# Reading a nanobody interface on a Holliday junction resolvase

## The starting interface

The target is a Holliday junction resolvase, or one domain of it, from a family of enzymes that cut four-way DNA junctions. The binder is a nanobody, a single antibody domain that reads its target mainly through three loops, CDR1 to CDR3. Every structure and every judgement of binding here comes from a computer model's prediction; nothing has been tested at the bench. Residues are numbered sequentially along each chain as shown.

Target sequence: MDRKNYDGPFFDDCIKVEVIFYMKAPKTLSKEPTQRSKDKTIQIYQNFVRELIWHAKKPDIDNLIKAVFDSISDAGYDRIQKSGIVWSDDNIVCDLRAKKKYSQNPRIKVRIEEIDR

Starting nanobody: QVKLEESGGGLVQAGGSLRLSCAASERFTSRAYFAWFRQAPGAEREFVAVISWRGGRTYYADSVKGRFTISRDNAKVTVYLQMNNLKREDTAVYFCAVFIIKRRRVVLEVDIYWGQGTQVTVSS

The longest contact runs along CDR3. Its residues Leu108, Val110 and Ile112 pair backbone to backbone with the target's strand residues Ile112, Val110 and Ile108. Around that pairing, the binder's Glu109 and Asp111 form salt bridges with the target's Arg111 and Lys109. Phe99, also in CDR3, packs on the target's Ser71, Ile72 and Ala75. CDR2 covers a neighboring loop: Arg57 forms a salt bridge with the target's Asp78, and Tyr59 packs on Gly76, Tyr77 and Asp78. In CDR1, Arg31 packs on the target's Tyr6 and Tyr33 on its Ile85. One awkward spot is framework Glu44, which sits near the target's Asp70, a like charge.

## The CDR2 face and the CDR3 strand

The first variant carries G55L in CDR2 and V110K in CDR3. Its predicted binding is much weaker, so the starting design remains the parent. Gly55 has no steady target contact, while Val110 pairs with the target's Val110 through the backbone. The model settles on no reliable placement for the variant, so its new contacts cannot be read. A long, charged lysine may suit the middle of this strand poorly, but the pair does not separate the two effects.

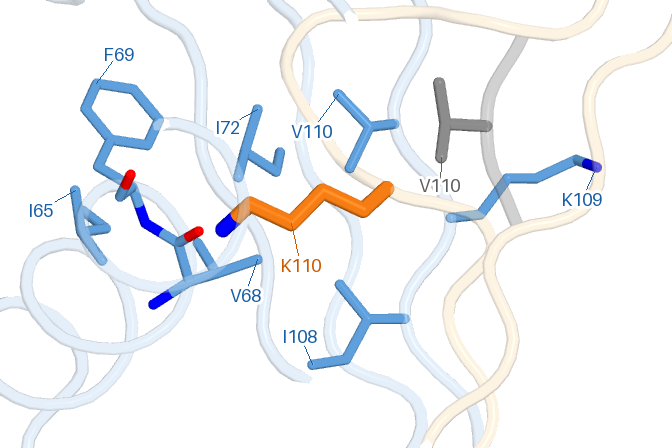
V110K laid onto the parent's pose, with the old side chain in gray, the new one in orange and target residues including Val68, Ile108 and Val110 in blue. Dashes in these pictures mark polar contacts in a single prediction; the text goes by what most predictions agree on, which may be fewer bonds.

The next variant replaces two CDR2 residues, R57W and Y59Q. Predicted binding is stronger, and both replacements are carried into the new parent. Arg57 gives up its salt bridge with the target's Asp78; Trp57 instead packs on Met1, Gly76 and Ile85. Gln59 makes only marginal contact where Tyr59 packed. Elsewhere, Arg31 gains a salt bridge with the target's Asp7, and Tyr113 a hydrogen bond to Asn105. The broad aromatic surface of tryptophan probably suits this mostly uncharged patch, though the two replacements are not tested apart.

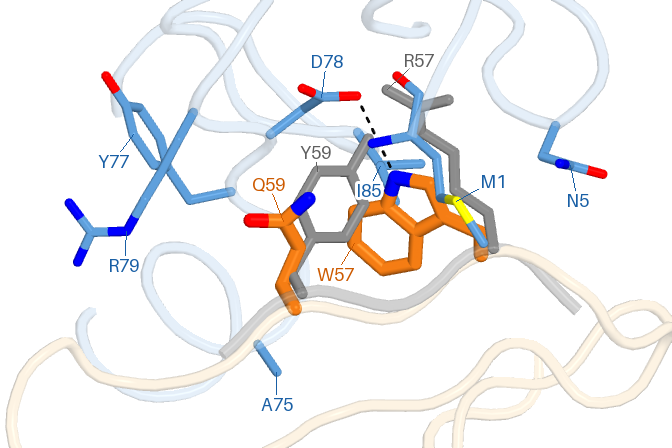
R57W and Y59Q beside the target's Met1, Tyr77, Asp78 and Ile85.

L108F and E109A then change neighboring CDR3 residues. The variant is predicted to bind much more weakly, and the parent stands. In the parent, Leu108 packs on the target's Phe10, Phe11 and Ile112, while Glu109 bridges to Lys109 and Arg111. No trustworthy pose emerges for the variant. Alanine has no charge with which to hold those two basic residues, a likely cost, but the share owed to the bulkier Phe108 is unknown.

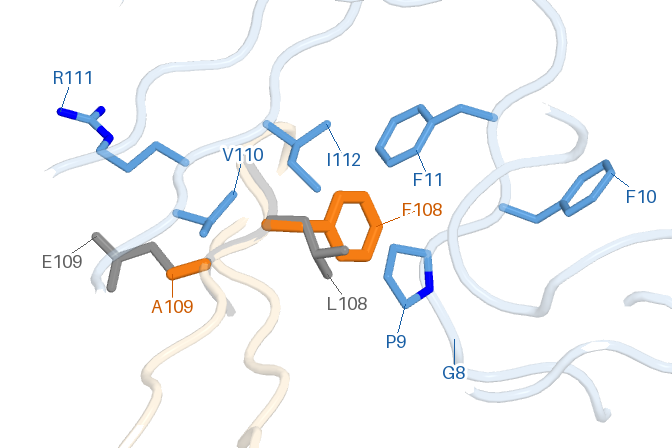
L108F and E109A near the target's Phe10, Phe11, Arg111 and Ile112.

## CDR1, residue 59 and the paired strand

With Y33H in CDR1 and D111T in CDR3, predicted binding is much weaker; neither replacement is kept. Tyr33 packs on the target's Ile85, which His33 only grazes. Asp111 forms a salt bridge with the target's Lys109, whereas Thr111 packs on Arg107. Tyr113 also loses its hydrogen bond to the target's Asn105. Uncharged threonine cannot replace the salt bridge, which plausibly contributes to the drop, but the histidine may contribute too.

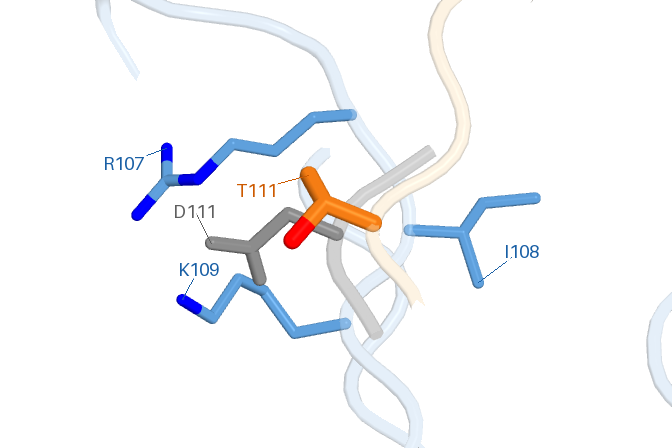
D111T beside the target's Arg107, Ile108 and Lys109.

Q59S is a single replacement in CDR2, and it leaves predicted binding about the same. The parent is retained. Gln59 lies at the margin of the target's Met1, Tyr77 and Asp78; Ser59 is equally marginal, near Gly76 and Tyr77. With so little contact on either side of the exchange, a small effect is unsurprising.

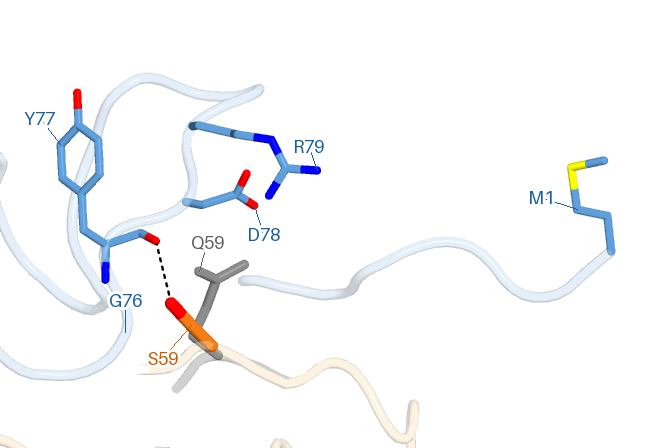
Q59S near the target's Met1, Gly76, Tyr77 and Asp78.

Two prolines enter CDR3 together in L108P and V110P. Predicted binding becomes much weaker, and the parent is unchanged. Both original residues pair through their backbones with the target strand, Leu108 with Ile112 and Val110 with Val110. The variant has no dependable pose. Proline lacks the backbone hydrogen that such pairing often uses, so disruption of the strand is a reasonable inference, without saying which proline matters more.

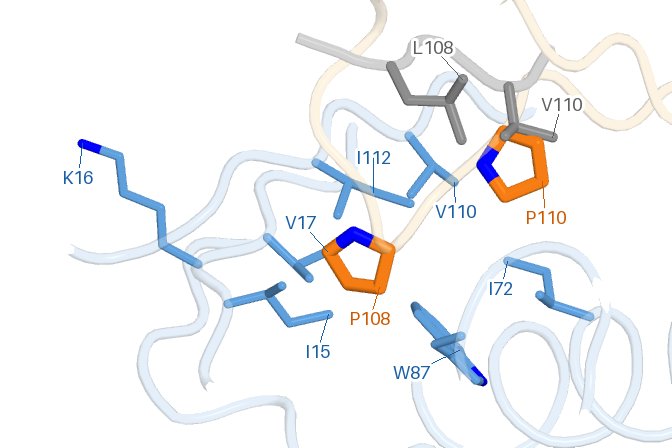
L108P and V110P laid onto the parent's pose, with the target's Ile72, Val110 and Ile112 among the residues drawn.

## Phe99 and its surroundings

T58S in CDR2 is joined by F99L in CDR3. This variant falls to much weaker predicted binding and is set aside. Thr58 merely grazes the target's Met1, and Ser58 has no steady contact. Phe99 packs on the target's Ser71, Ile72 and Ala75, while Leu99 loses all three. The smaller, non-aromatic leucine seems unable to fill the same space, although the accompanying serine keeps the test from being clean.

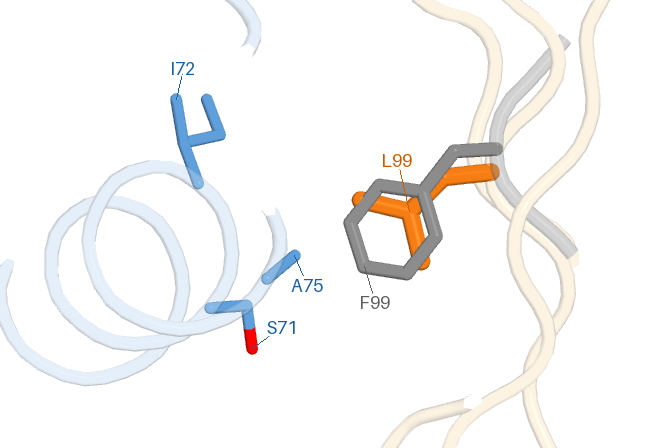
F99L beside the target's Ser71, Ile72 and Ala75.

V110S tests the center of the paired strand alone. Much weaker binding is predicted, so Val110 stays. The parent's listed contact here is a backbone pairing with the target's Val110, and the variant yields no pose worth reading. Serine can still pair through its backbone, so the result hints that valine's nonpolar side chain matters as well; the contacts do not show how.

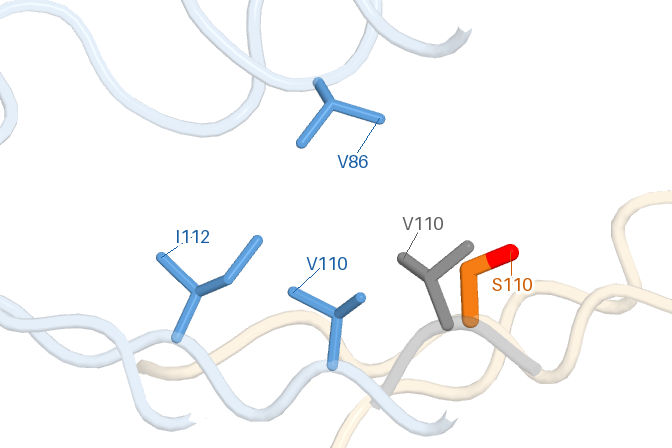
V110S laid onto the parent's pose near the target's Val86, Val110 and Ile112.

Y33N in CDR1 and W57R in CDR2 come next, the latter restoring the starting arginine. Predicted binding is much weaker, and the parent holds. Tyr33 packs on the target's Ile85, and Trp57 on Met1, Gly76 and Ile85. The variant's pose is too uncertain to show what replaces these contacts. Losing two aromatic side chains over a shared nonpolar residue, Ile85, is a plausible cause, but their separate costs remain unresolved.

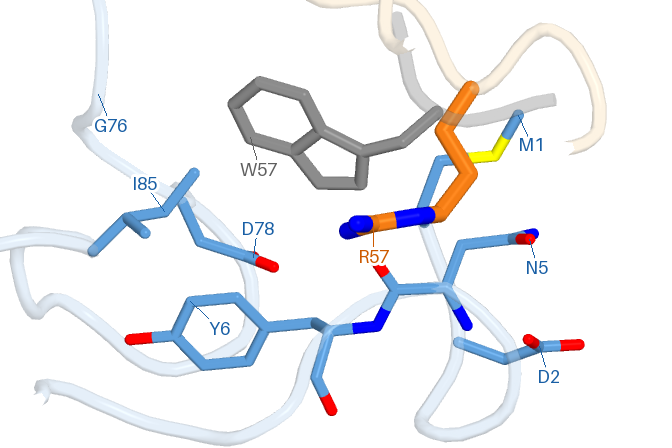
W57R laid onto the parent's pose, with the target's Met1, Gly76, Asp78 and Ile85 among the residues drawn.

## Residue 50, the CDR3 flank and Phe99

The pair V50F in CDR2 and R103Y in CDR3 gives weaker predicted binding and is not carried forward. Val50 grazes the target's Ala75; Phe50 packs on Ala75, Gly76 and Ile85. Arg103 packs on Phe10, whereas Tyr103 packs on Asp7, Gly8 and Pro9 and hydrogen-bonds to Asp7. Yet framework Phe47 loses its packing on Ala75, and Val106 its packing on Glu113. The contacts gained do not explain the decline.

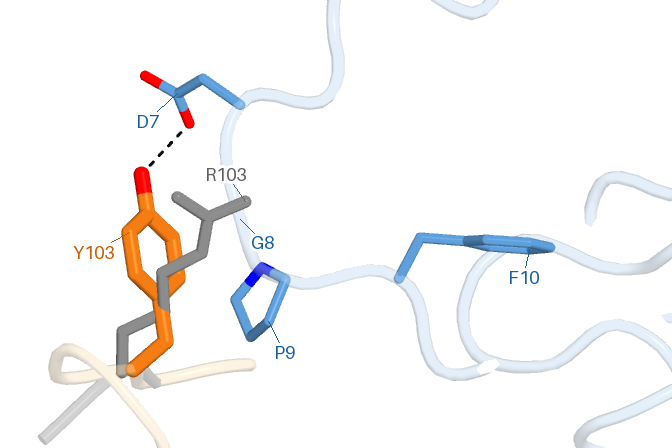
R103Y beside the target's Asp7, Gly8, Pro9 and Phe10.

V50L returns to the same CDR2 position, now with V106S in CDR3. Predicted binding is stronger, and this variant becomes the parent. Leu50 packs on the target's Ala75, Gly76 and Ile85, where Val50 only grazed Ala75. Ser106 keeps the packing on Glu113 and adds a hydrogen bond to it. A larger nonpolar side chain at 50 and a polar one facing a charged residue at 106 both make chemical sense, but their contributions are not separated.

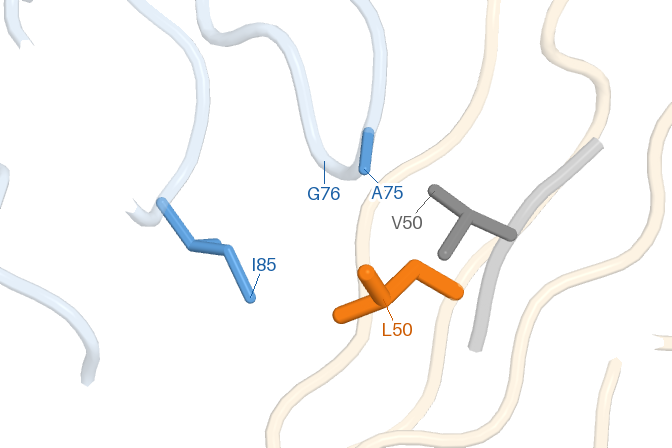
V50L beside the target's Ala75, Gly76 and Ile85.

S106P then changes that serine alone. The prediction is much weaker binding, so Ser106 remains. Pro106 loses both the hydrogen bond and the packing on the target's Glu113. New contacts appear elsewhere, including a hydrogen bond from Tyr33 to Asp7, without rescuing the variant. Proline's side chain has no polar group to offer Glu113, which probably accounts for part of the loss.

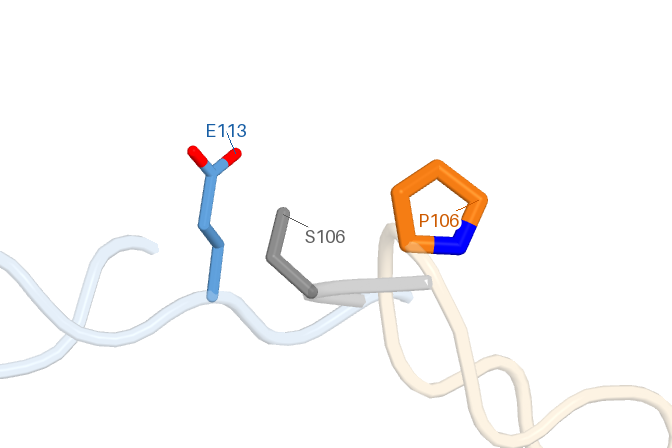
S106P beside the target's Glu113.

F99V, also a single replacement, brings much weaker predicted binding; the parent keeps its phenylalanine. Phe99 packs on the target's Ile72 and Ala75, but Val99 makes no steady contact, and the whole pose shifts. Phe47 loses contact with Asp74 and Gly76, and Leu50 with Gly76. Valine is probably too small to fill the space that phenylalanine occupies.

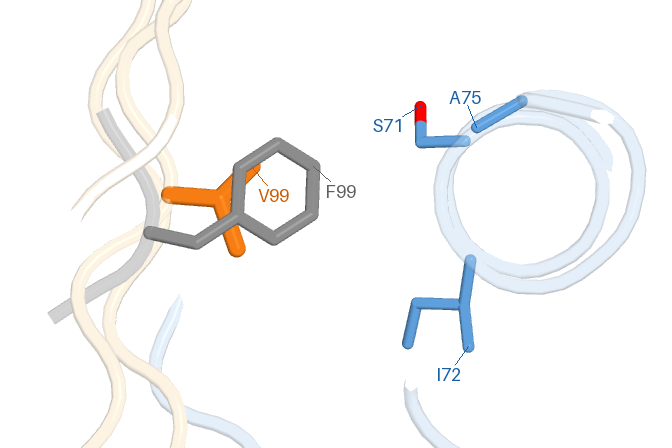
F99V beside the target's Ser71, Ile72 and Ala75.

## Residue 108, CDR1 and the end of CDR3

Q59Y and L108T together leave predicted binding about the same, and the parent stays in place. Gln59 packs on the target's Gly76 and Tyr77, Tyr59 on Tyr6 and Gly76. Thr108 keeps the backbone pairing with Ile112 and the packing on Phe11 but gives up Phe10. Ser106 and Glu109 each lose some packing. Gains and losses may offset each other, but this pair cannot show it.

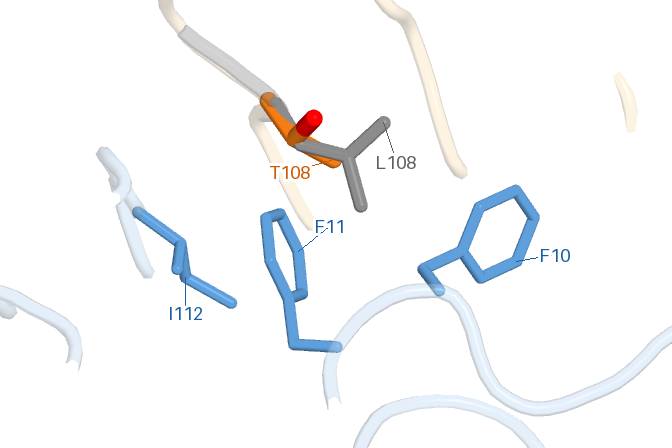
L108T beside the target's Phe10, Phe11 and Ile112.

R54D in CDR2 accompanies another F99L. Predicted binding is again much weaker, and neither replacement is kept. Arg54 has no steady contact; Asp54 comes close to the target's Asp7, a like charge. Leu99 only grazes Ile85, losing Ile72 and Ala75. Ser106 also loses its contacts with Glu113. Both the repulsion and the lost aromatic packing are plausible costs.

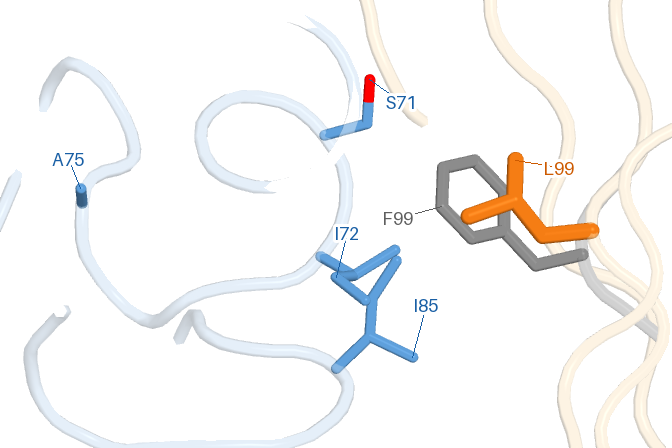
F99L beside the target's Ser71, Ile72, Ala75 and Ile85.

For R31W in CDR1 with D111E in CDR3, the model predicts much weaker binding, leaving the parent unchanged. Arg31 packs on the target's Phe10, and Trp31 on Tyr6 and Ile85. Asp111 holds Lys109 in a salt bridge, while Glu111 only grazes Arg107, Ile108 and Lys109. The charge is the same, so the longer side chain may fit less well here; the tryptophan's part is unknown.

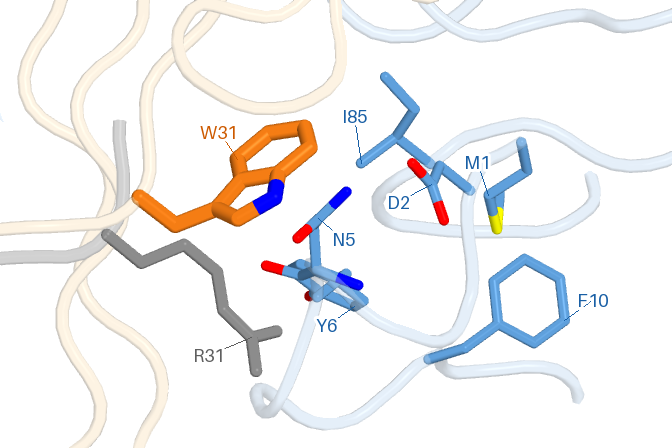
R31W beside the target's Tyr6, Phe10 and Ile85.

I112T and Y113D alter the end of CDR3. Predicted binding is much weaker, and both original residues stay. Ile112 packs on the target's Ile72 and pairs through its backbone with Ile108; Tyr113 packs on Asn105 and Arg107 and hydrogen-bonds to Asn105. The variant has no reliable pose. Less nonpolar surface at 112 and the loss of an aromatic ring at 113 could each hurt.

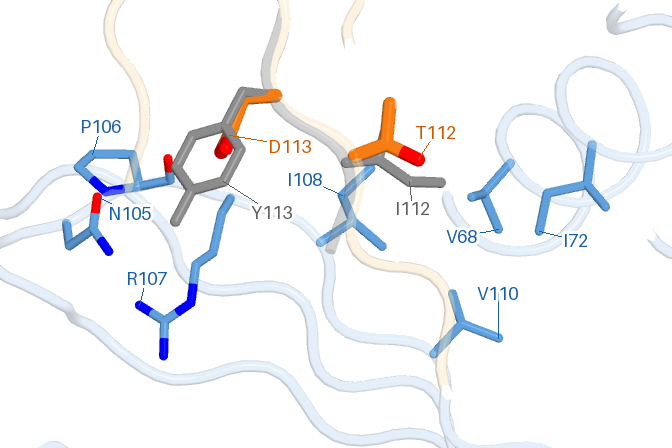
I112T and Y113D laid onto the parent's pose, with the target's Ile72, Asn105, Arg107 and Ile108 among the residues drawn.

L108T now stands alone, with Gln59 intact. Predicted binding is stronger, and the replacement is carried forward. Thr108 packs on the target's Pro9 and Phe11 and keeps the backbone pairing with Ile112, though it loses Phe10. These contacts do not clearly explain the gain. Comparison with the earlier pair does suggest that Q59Y carries a cost when Thr108 is present.

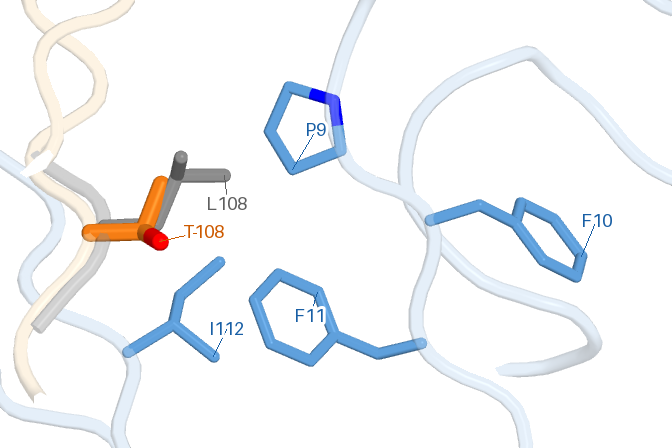
L108T beside the target's Pro9, Phe10, Phe11 and Ile112.

## The final interface and what this target wants

This last variant is the best design overall, with much stronger predicted binding than the start and a confidently predicted interface. It combines V50L, R57W, Y59Q, V106S and L108T.

Final nanobody: QVKLEESGGGLVQAGGSLRLSCAASERFTSRAYFAWFRQAPGAEREFVALISWRGGWTQYADSVKGRFTISRDNAKVTVYLQMNNLKREDTAVYFCAVFIIKRRRSVTEVDIYWGQGTQVTVSS

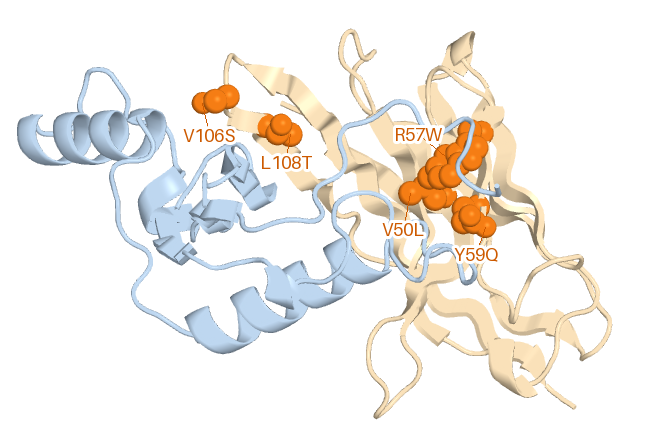
The whole final complex, with the target in pale blue, the binder in pale orange and the side chains that differ from the start as orange spheres.

The predictions favor a binder that keeps CDR3 paired with the target's strand from Ile108 to Ile112. Valine is the safest choice at 110: serine alone is costly, and lysine and proline fare badly in pairs. At 108, threonine is favored over leucine; phenylalanine and proline appear only in poor double variants. Acidic residues at 109 and 111 suit the target's Lys109 and Arg111, with aspartate the better-supported choice at 111. Ile112 and Tyr113 are best kept, although they are tested only together.

Phe99 is the clearest nonpolar anchor, packing on the target's Ile72 and Ala75; valine alone fails there, and leucine fares badly in both pairs. Serine at 106 suits Glu113, and proline should be avoided. On the CDR2 side, Leu50 and Trp57 are favored against Ala75, Gly76 and Ile85, with the caution that each arrived alongside another replacement. Residue 59 tolerates serine in place of glutamine, but tyrosine looks less suitable beside Thr108. In CDR1, keeping Arg31 near the acidic Asp7 and Tyr33 near Ile85 is prudent, not proven, because their replacements were never tested alone. Adding negative charge near Asp7 is also best avoided, a lesson that rests on chemistry and one mixed variant.